The binder covers two helical stretches on the surface of a DUF1330 domain-containing protein from Halioglobus maricola. One offers small side chains between an aspartate and a lysine, while the other runs from a pair of glutamates into a largely hydrophobic patch.

Target sequence: MDMNPLTHLDKAQPAQMSDEPVIVLNLLKFKSAESQDSYLDYAASFFKTFGARGAEALYCGKLMEKVQGDAGDWDIVILVRYTNRKMFYDMLRSEEYQAFSYLREDALENAVLQPSEAVMPYRTESIEFEGGDWLGEIQKRLAS

Starting minibinder, 90 residues: MSETITYELADGSTIEFTEDELRALENAMAPFQAERGEATVEVGSDHLRITFADGDSFEQPLRADEPKPTVGEIGRAAHEHFRAQREAAQ

Backbone model:
């Protein structure tokens, strides 16, 4: 499967998009333990580049046993908020993204990348990460 | 908004990079910044150089007789270089 999101944009991108924030579902299946490190490098570059523009990770979870369903096998779920769908699609096309996007392609055996619109308010527990160390904290928790 | 910067190569020909491309390469080095500090990108007469605050660097050749490398190609080569160094130091 082609893990480059750009190959799918002509089929997915709608002609009209609202200005409302979107939360993009990421379901990720890594090729190996080593490829998980490549994905973390991708995430570091991604949030360095797009964090100031409003990209925000709302949730990252290790997926545990599947209780019900046939919808693939996944290692990690990440929910990322973008200011709107235009920002998300502009990001995928940007030269800035292309400088490091191969790290994601190299890391993933399978993926879902799907925007969603919140139908109700969401809450997050705040964890303060001094000096922008939230990725280092995630890396520790994933290694355990 | 992105300005184009023109650089002269050793043979007198030119190569162009935008501010966005140079910044993208700096930001792409984020995986190494916790240990190595901030990265800077400089364009010289025959190389693009990425240097960390600790003095370690990677050079991408820029040759007049070859196509300009894409930011993706430069980023990959730099990542491979610095990842190999990170692994050797551990």
């Amino acid at each position: 499967m082609d893990m480059n999101p750009l190959t799918h944009l002509d089929k997915a991108q709608p002609a009209q998009m609202s200005d409302e924030p979107v939360i993009v579902l990421n379901l990720l299946k890594f090729k190996s333990a080593e490829s998980q490190d490549s994905y973390l490098d991708y995430a570091a570059s991604f949030f360095k580049t797009f964090g100031a523009r409003g990209a925000e990770a709302l949730y990252c979870g290790k997926l545990m046993e599947k209780v019900q369903g046939d919808a693939g096998d996944w290692d990690i779920v990440i929910l990322v908020r973008y200011t709107n769908r235009k920002m998300f699609y502009d990001m995928l096309r940007s030269e800035e993204y292309q400088a490091f996007s191969y790290l994601r392609e190299d890391a993933l055996e399978n993926a879902v990348l799907q925007p969603s619109e919140a139908v109700m308010p969401y809450r997050t527990e705040s964890i303060e990460f001094e000096g922008g160390d939230w990725l280092g904290e995630i890396q520790k928790r994933l290694a355990s | 908004m992105s300005e184009t910067i023109t650089y002269e190569l050793a043979d007198g020909s030119t190569i162009e990079f935008t501010e966005d491309e140079l910044r993208a390469l700096e930001n792409a080095m984020a995986p190494f910044q916790a240990e190595r500090g901030e990265a800077t990108v400089e364009v010289g007469s025959d190389h693009l150089r990425i240097t960390f605050a600790d003095g370690d660097s990677f050079e991408q050749p820029l040759r007049a007789d070859e196509p300009k490398p894409t930011v993706g190609e430069i980023g990959r080569a730099a990542h491979e270089h610095f990842r190999a160094q990170r692994e050797a130091a551990q």

Every structure and every effect on binding here is computed rather than measured. Swaps are always in the binder, and each variant builds on the running best, initially the starting design.

## Variant 1: A30R

A30, on the binder's first helix, rests against target A44 and K48. A30R leaves the binder's predicted hold much looser. No reliable pose emerges, perhaps because arginine crowds a close contact and brings positive charge beside the target lysine.

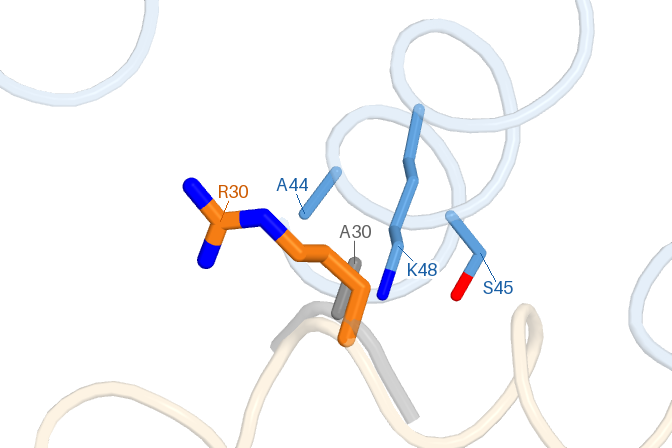
A30R beside target A44, S45 and K48, with the old side chain gray, the new one orange and target residues blue. Only one of the repeated predictions is pictured each time, with dashes for its possible hydrogen bonds; the text follows the consensus of the predictions, so the two can differ.

## Variant 2: A24K

A24, on the same helix, lies against target E96. The computed call on A24K is much worse, with no dependable placement of the binder. Despite the opposite charge nearby, there may be too little room for lysine.

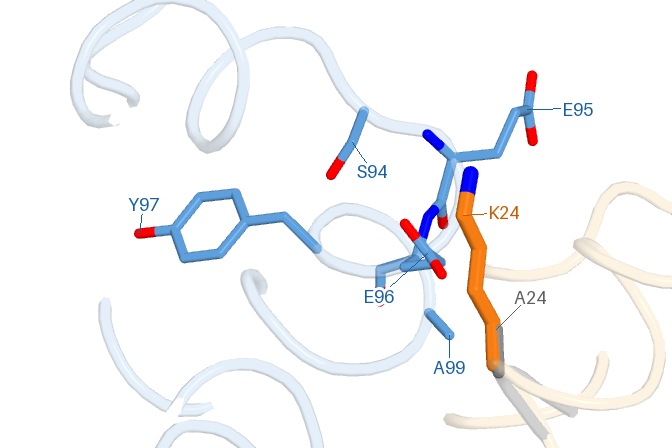
A24K laid onto the earlier pose, near target E95, E96 and A99.

## Variant 3: N27T+G72H

N27 contacts target K48 and T49, while G72, on the second helix, grazes target Q98 and A99. N27T+G72H is predicted to bind about as well as the running best and is not kept. T27 makes only faint contact, whereas H72 meets target Q98 and Y102 and hydrogen-bonds to target E105. Gains and losses may cancel.

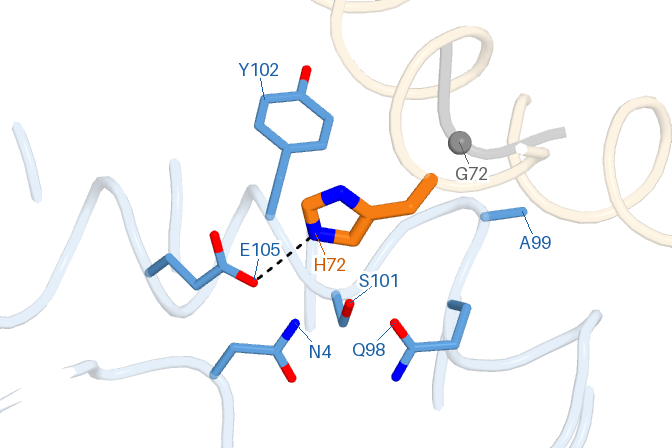
G72H with target Q98, Y102 and E105.

## Variant 4: G75T

G75, on the second helix, lightly brushes target A99 and Y102. With G75T, predicted affinity is about maintained, and the running best stands. Threonine packs against both residues and hydrogen-bonds to the target A99 backbone, possibly offsetting the loss of binder R86's salt bridge to target D41.

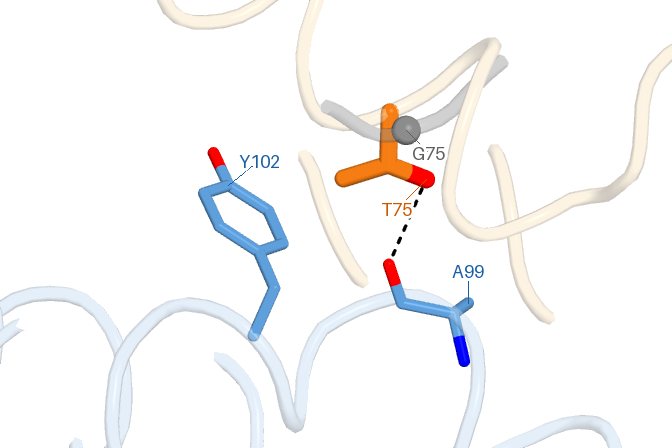
G75T with target A99 and Y102.

## Variant 5: N27R

This swap replaces the asparagine lying against target K48 and T49. The model estimates that N27R diminishes binding. The pose is uncertain, but repulsion from the target lysine is a plausible cause.

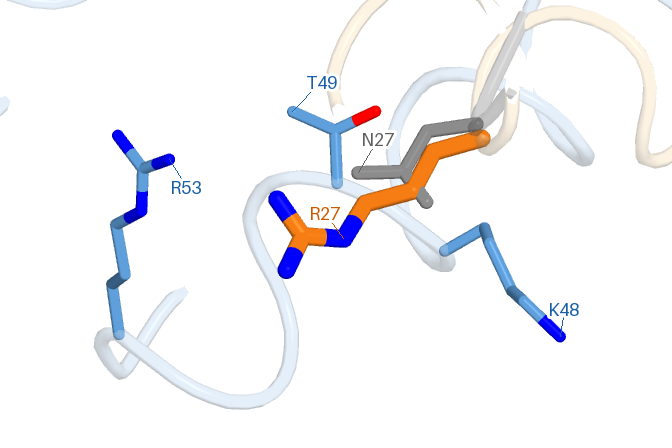
N27R near target K48, T49 and R53.

## Variant 6: P31D+V71I

P31, on the first helix, contacts target D41 and A44, and V71, on the second, contacts target E95 and A99. P31D+V71I leaves the modelled grip much looser, without a settled pose. Aspartate beside target D41 looks more disruptive than isoleucine's extra carbon, though this variant cannot separate them.

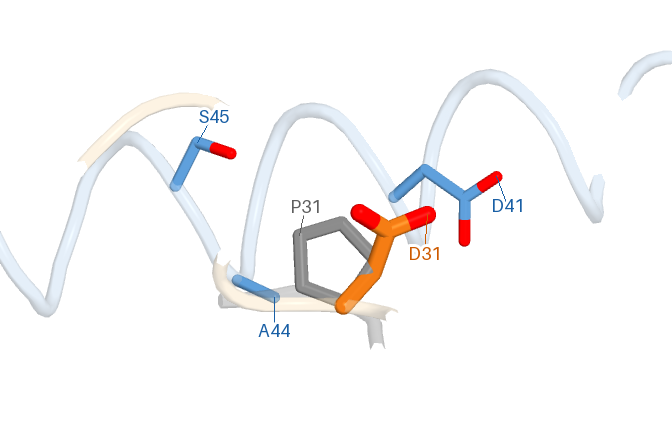
P31D near target D41, A44 and S45.

## Variant 7: A30Y+P31M

A30 and P31 together cover target D41, A44 and K48. For A30Y+P31M, the prediction is much worse, and the binder cannot be placed reliably. Two bulkier side chains may hold the helix away from the target.

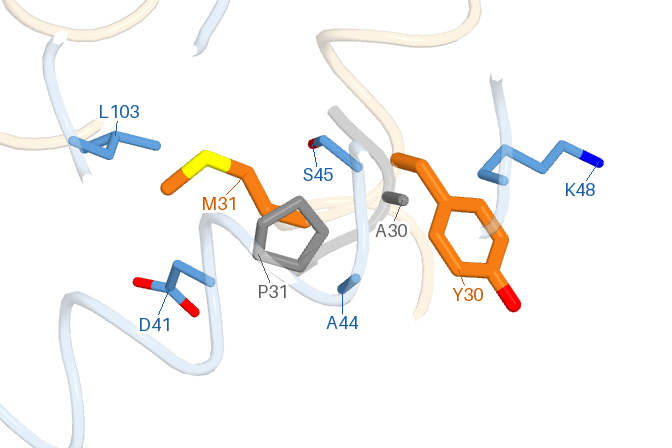
A30Y+P31M with target D41, A44 and K48.

## Variant 8: A30Y+R76L

A30 meets target A44 and K48. R76, on the second helix, leans on target Y102 and forms a salt bridge with target D106. A30Y+R76L is expected to be a weaker binder than the running best. No clear pose results, and either tyrosine's bulk or the missing charge pair could be responsible.

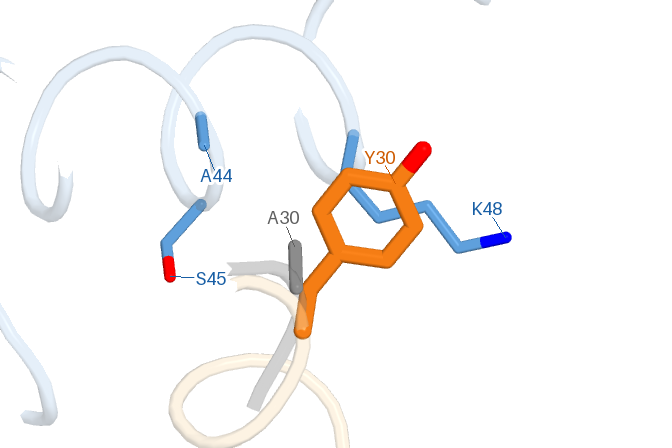
A30Y beside target A44, S45 and K48.

## Variant 9: R83K

R83, on the second helix, only skims target S38, D41 and L103. With R83K, predicted affinity increases greatly, and this becomes the running best.

K83 itself makes no persistent contact. Elsewhere, binder N27 and G75 gain backbone hydrogen bonds to target S45 and Y102 respectively, and binder H79 leaves target Y102 to hydrogen-bond with target D41. The slimmer lysine may let the helices settle differently while keeping the positive charge, but its own contacts do not explain the gain.

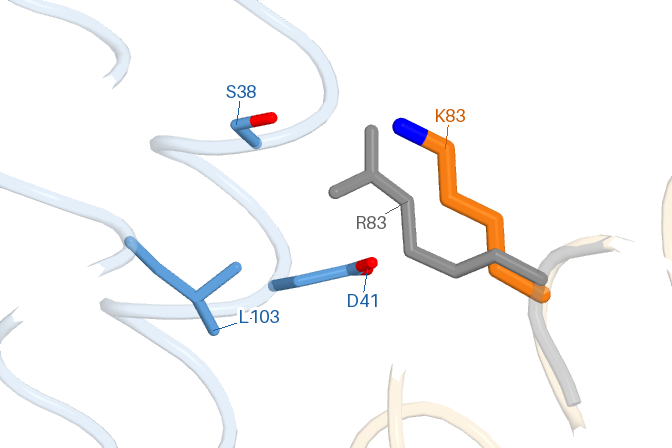
R83K with target S38, D41 and L103.

## Variant 10: D20Y+L25H

On the first helix, D20 sits near the like charge of target E96, and L25 just reaches target A99. The model estimates that D20Y+L25H sharply diminishes binding, and it finds no trustworthy pose. Any relief of repulsion may be outweighed by tyrosine's size or the loss of a hydrophobic leucine.

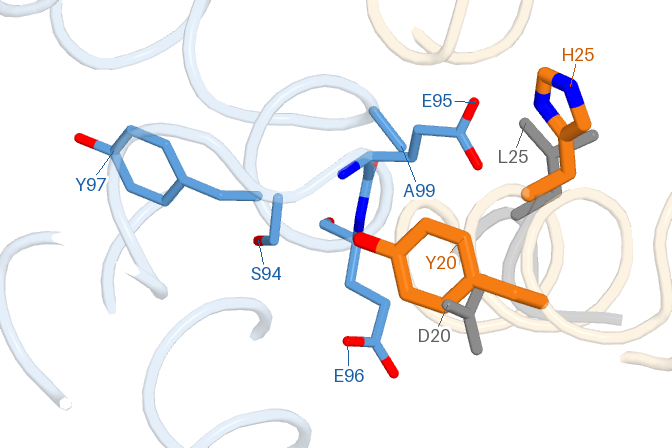
D20Y+L25H laid onto the earlier pose, near target E95, E96 and A99.

## Variant 11: I50V+H79D

I50, in a strand, has no lasting target contact, while H79 hydrogen-bonds to target D41 and touches target L103. I50V+H79D leaves the predicted hold far looser and the pose unresolved. An acid facing target D41 is the likelier cause, although valine could affect the binder's fold.

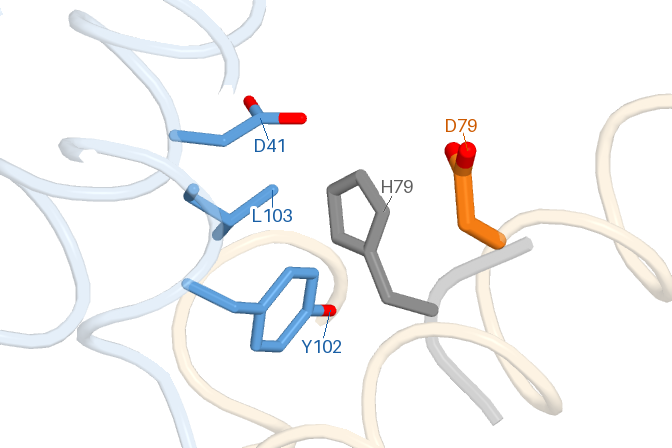
H79D laid onto the earlier pose, near target D41, Y102 and L103.

## Variant 12: G72I

G72 makes glancing contact with target Q98, A99 and Y102. The computed call on G72I is no real difference, so glycine stays. Isoleucine packs against target Q98, perhaps balancing losses elsewhere, including binder G75's backbone hydrogen bond to target Y102.

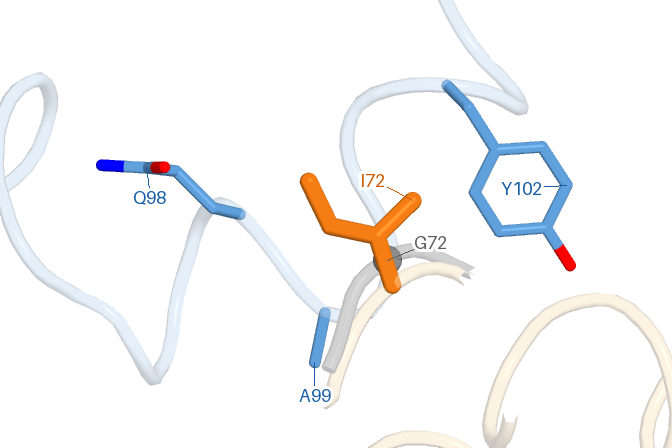
G72I with target Q98, A99 and Y102.

## Variant 13: P31D

P31 now rests on target D41. Versus the running best, P31D alone is predicted to be a far weaker binder, with no reliable pose. Repulsion between the two aspartates is a likely reason, and losing proline's ring may also alter packing and helix shape.

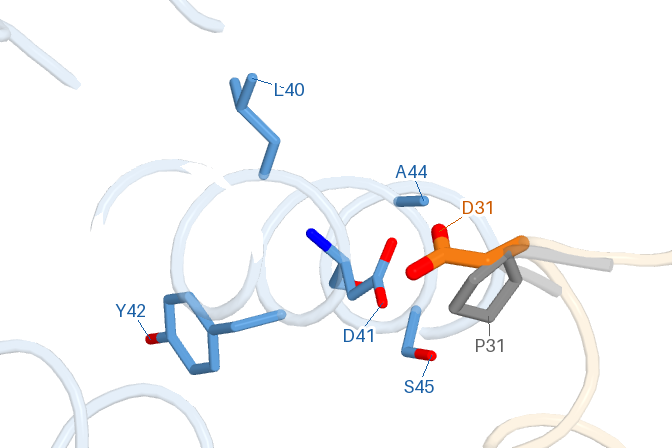
P31D laid onto the earlier pose, near target D41, A44 and S45.

## Variant 14: V71E+G72S

V71 sits against target Q98 and A99, which G72 also brushes. The modelled affinity of V71E+G72S decreases steeply, and the binder's placement is uncertain. Glutamate may be unwelcome because it replaces a hydrophobic contact close to target E95 and E96, though serine could contribute.

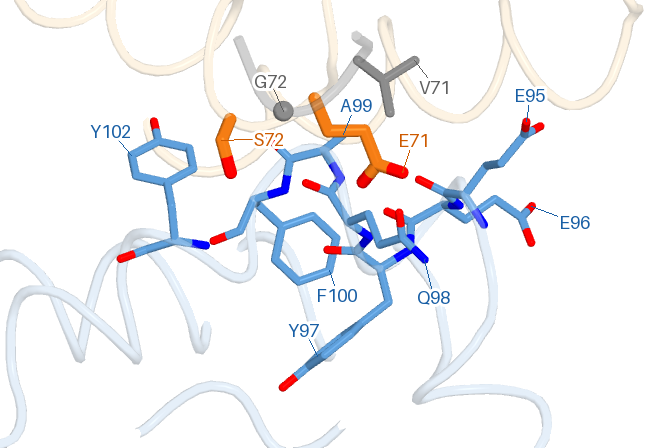
V71E+G72S laid onto the earlier pose, near target E95, Q98 and A99.

## Variant 15: G72Y+G75M

G72 grazes target Q98, A99 and Y102, and G75 makes a backbone hydrogen bond with that tyrosine. The model estimates that G72Y+G75M greatly weakens binding, leaving no convincing pose. Since position 72 tolerates isoleucine, crowding by methionine, or by both large residues together, seems plausible.

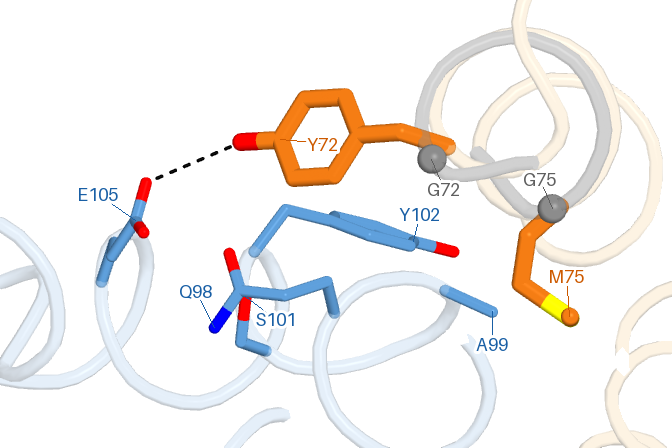
G72Y+G75M with target Q98, A99 and Y102.

## Variant 16: G75A

This swap adds a single methyl group where G75 hydrogen-bonds to target Y102. G75A leaves the computed hold much looser. Alanine only skims target A99 and Y102, and the hydrogen bond is gone. Yet G72I loses that bond harmlessly, and the larger threonine is tolerated in the starting design, so neither contacts nor size alone explain the drop.

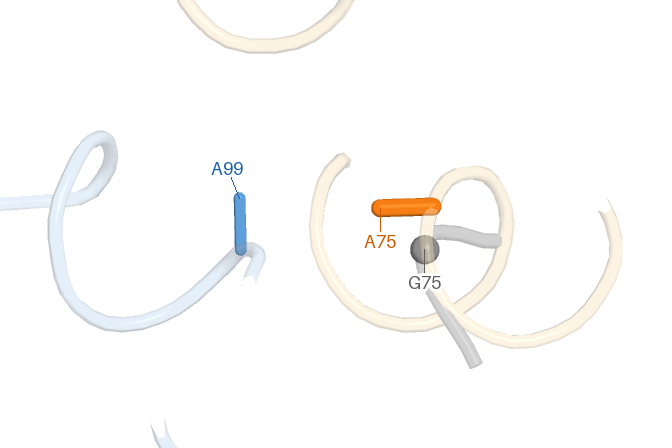
G75A beside target A99.

## Variant 17: A28I+H79M

A28, on the first helix, touches target A99 and F100 and makes a backbone hydrogen bond to target S45. H79 engages target D41 and L103. The computed call on A28I+H79M is better, and both swaps join R83K in the running best.

I28 keeps alanine's contacts, while M79 lies against target Y102 and L103. The pose shifts: binder T70 gains a hydrogen bond to target E95, and binder D20 and E21 no longer sit close to target E96 and E95. Fuller hydrophobic packing and less repulsion probably help, but neither swap can be credited alone.

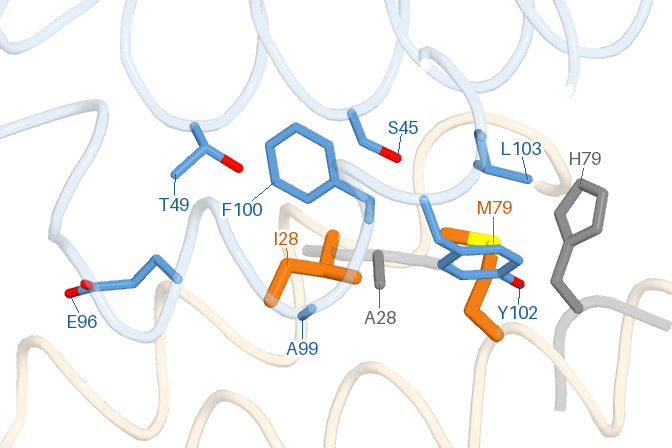
A28I+H79M with target S45, A99, F100, Y102 and L103.

## Variant 18: I28Y+R76Y

I28 contacts target S45, A99 and F100, and R76 now lies across target A99 and Y102. I28Y+R76Y is predicted to be a much weaker binder than the running best. No dependable pose remains, suggesting that one or both aromatic rings overfill this patch.

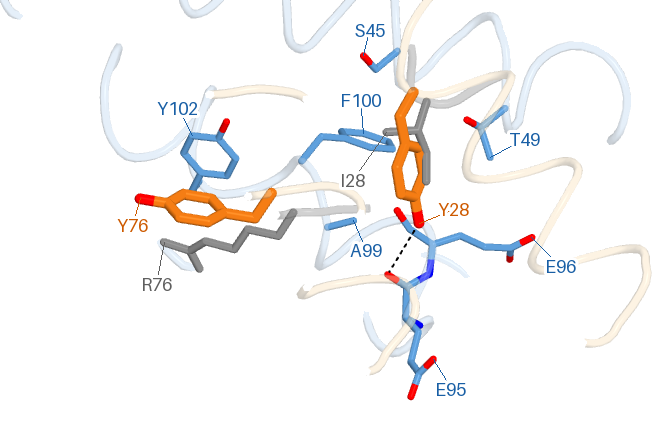
I28Y+R76Y with target S45, A99, F100 and Y102.

## Variant 19: P31D+E80D

P31 touches target D41 and A44, and E80, on the second helix, touches target Y102. The predicted affinity of P31D+E80D falls sharply, and the pose is unresolved. This matches the behavior of P31D alone, so the effect of shortening E80 remains unknown.

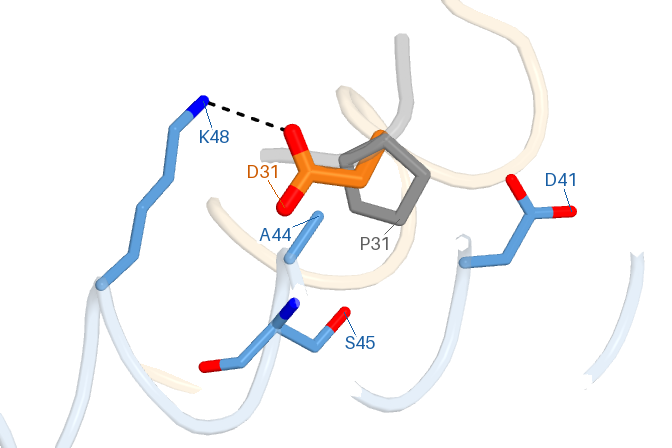
P31D with target D41, A44, S45 and K48.

## The resulting design

The best design overall is A28I+H79M+R83K, predicted to bind far better than the start, with a confidently modelled interface.

Its sequence: MSETITYELADGSTIEFTEDELRALENIMAPFQAERGEATVEVGSDHLRITFADGDSFEQPLRADEPKPTVGEIGRAAMEHFKAQREAAQ

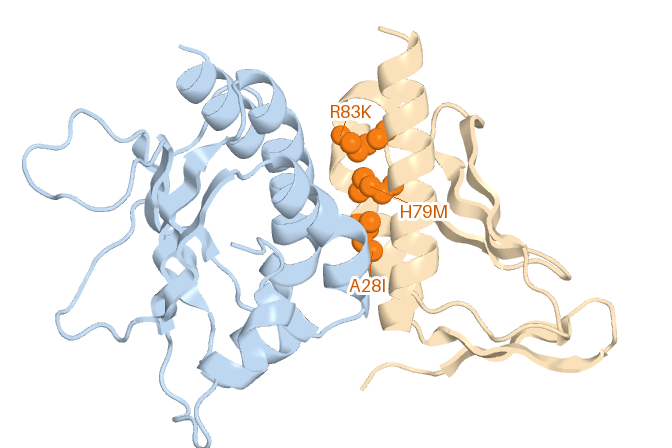
The final complex, with the target pale blue, the binder pale orange and side chains that differ from the start as orange spheres.

## What this target wants

Along target D41 to T49, the predictions favor compact, uncharged binder residues: N27, A30 and P31. Alanine is likewise preferred to lysine at binder position 24, against target E96. Over target A99, F100, Y102 and L103, they favor the medium-sized hydrophobic pair I28 and M79, flanked by binder R76 and E80. Polar contacts finish the edges, with binder K83 and R86 forming salt bridges to target D41 in the final pose, and binder T70 hydrogen-bonding to target E95.

Binder position 72 tolerates some variety, while glycine is the safest choice at 75. The predictions argue most directly against arginine at 27 or 30, lysine at 24, aspartate at 31 and alanine at 75. On the weaker evidence of paired swaps, they also disfavor acids at 71 or 79 and tyrosine at 28, 30 or 76.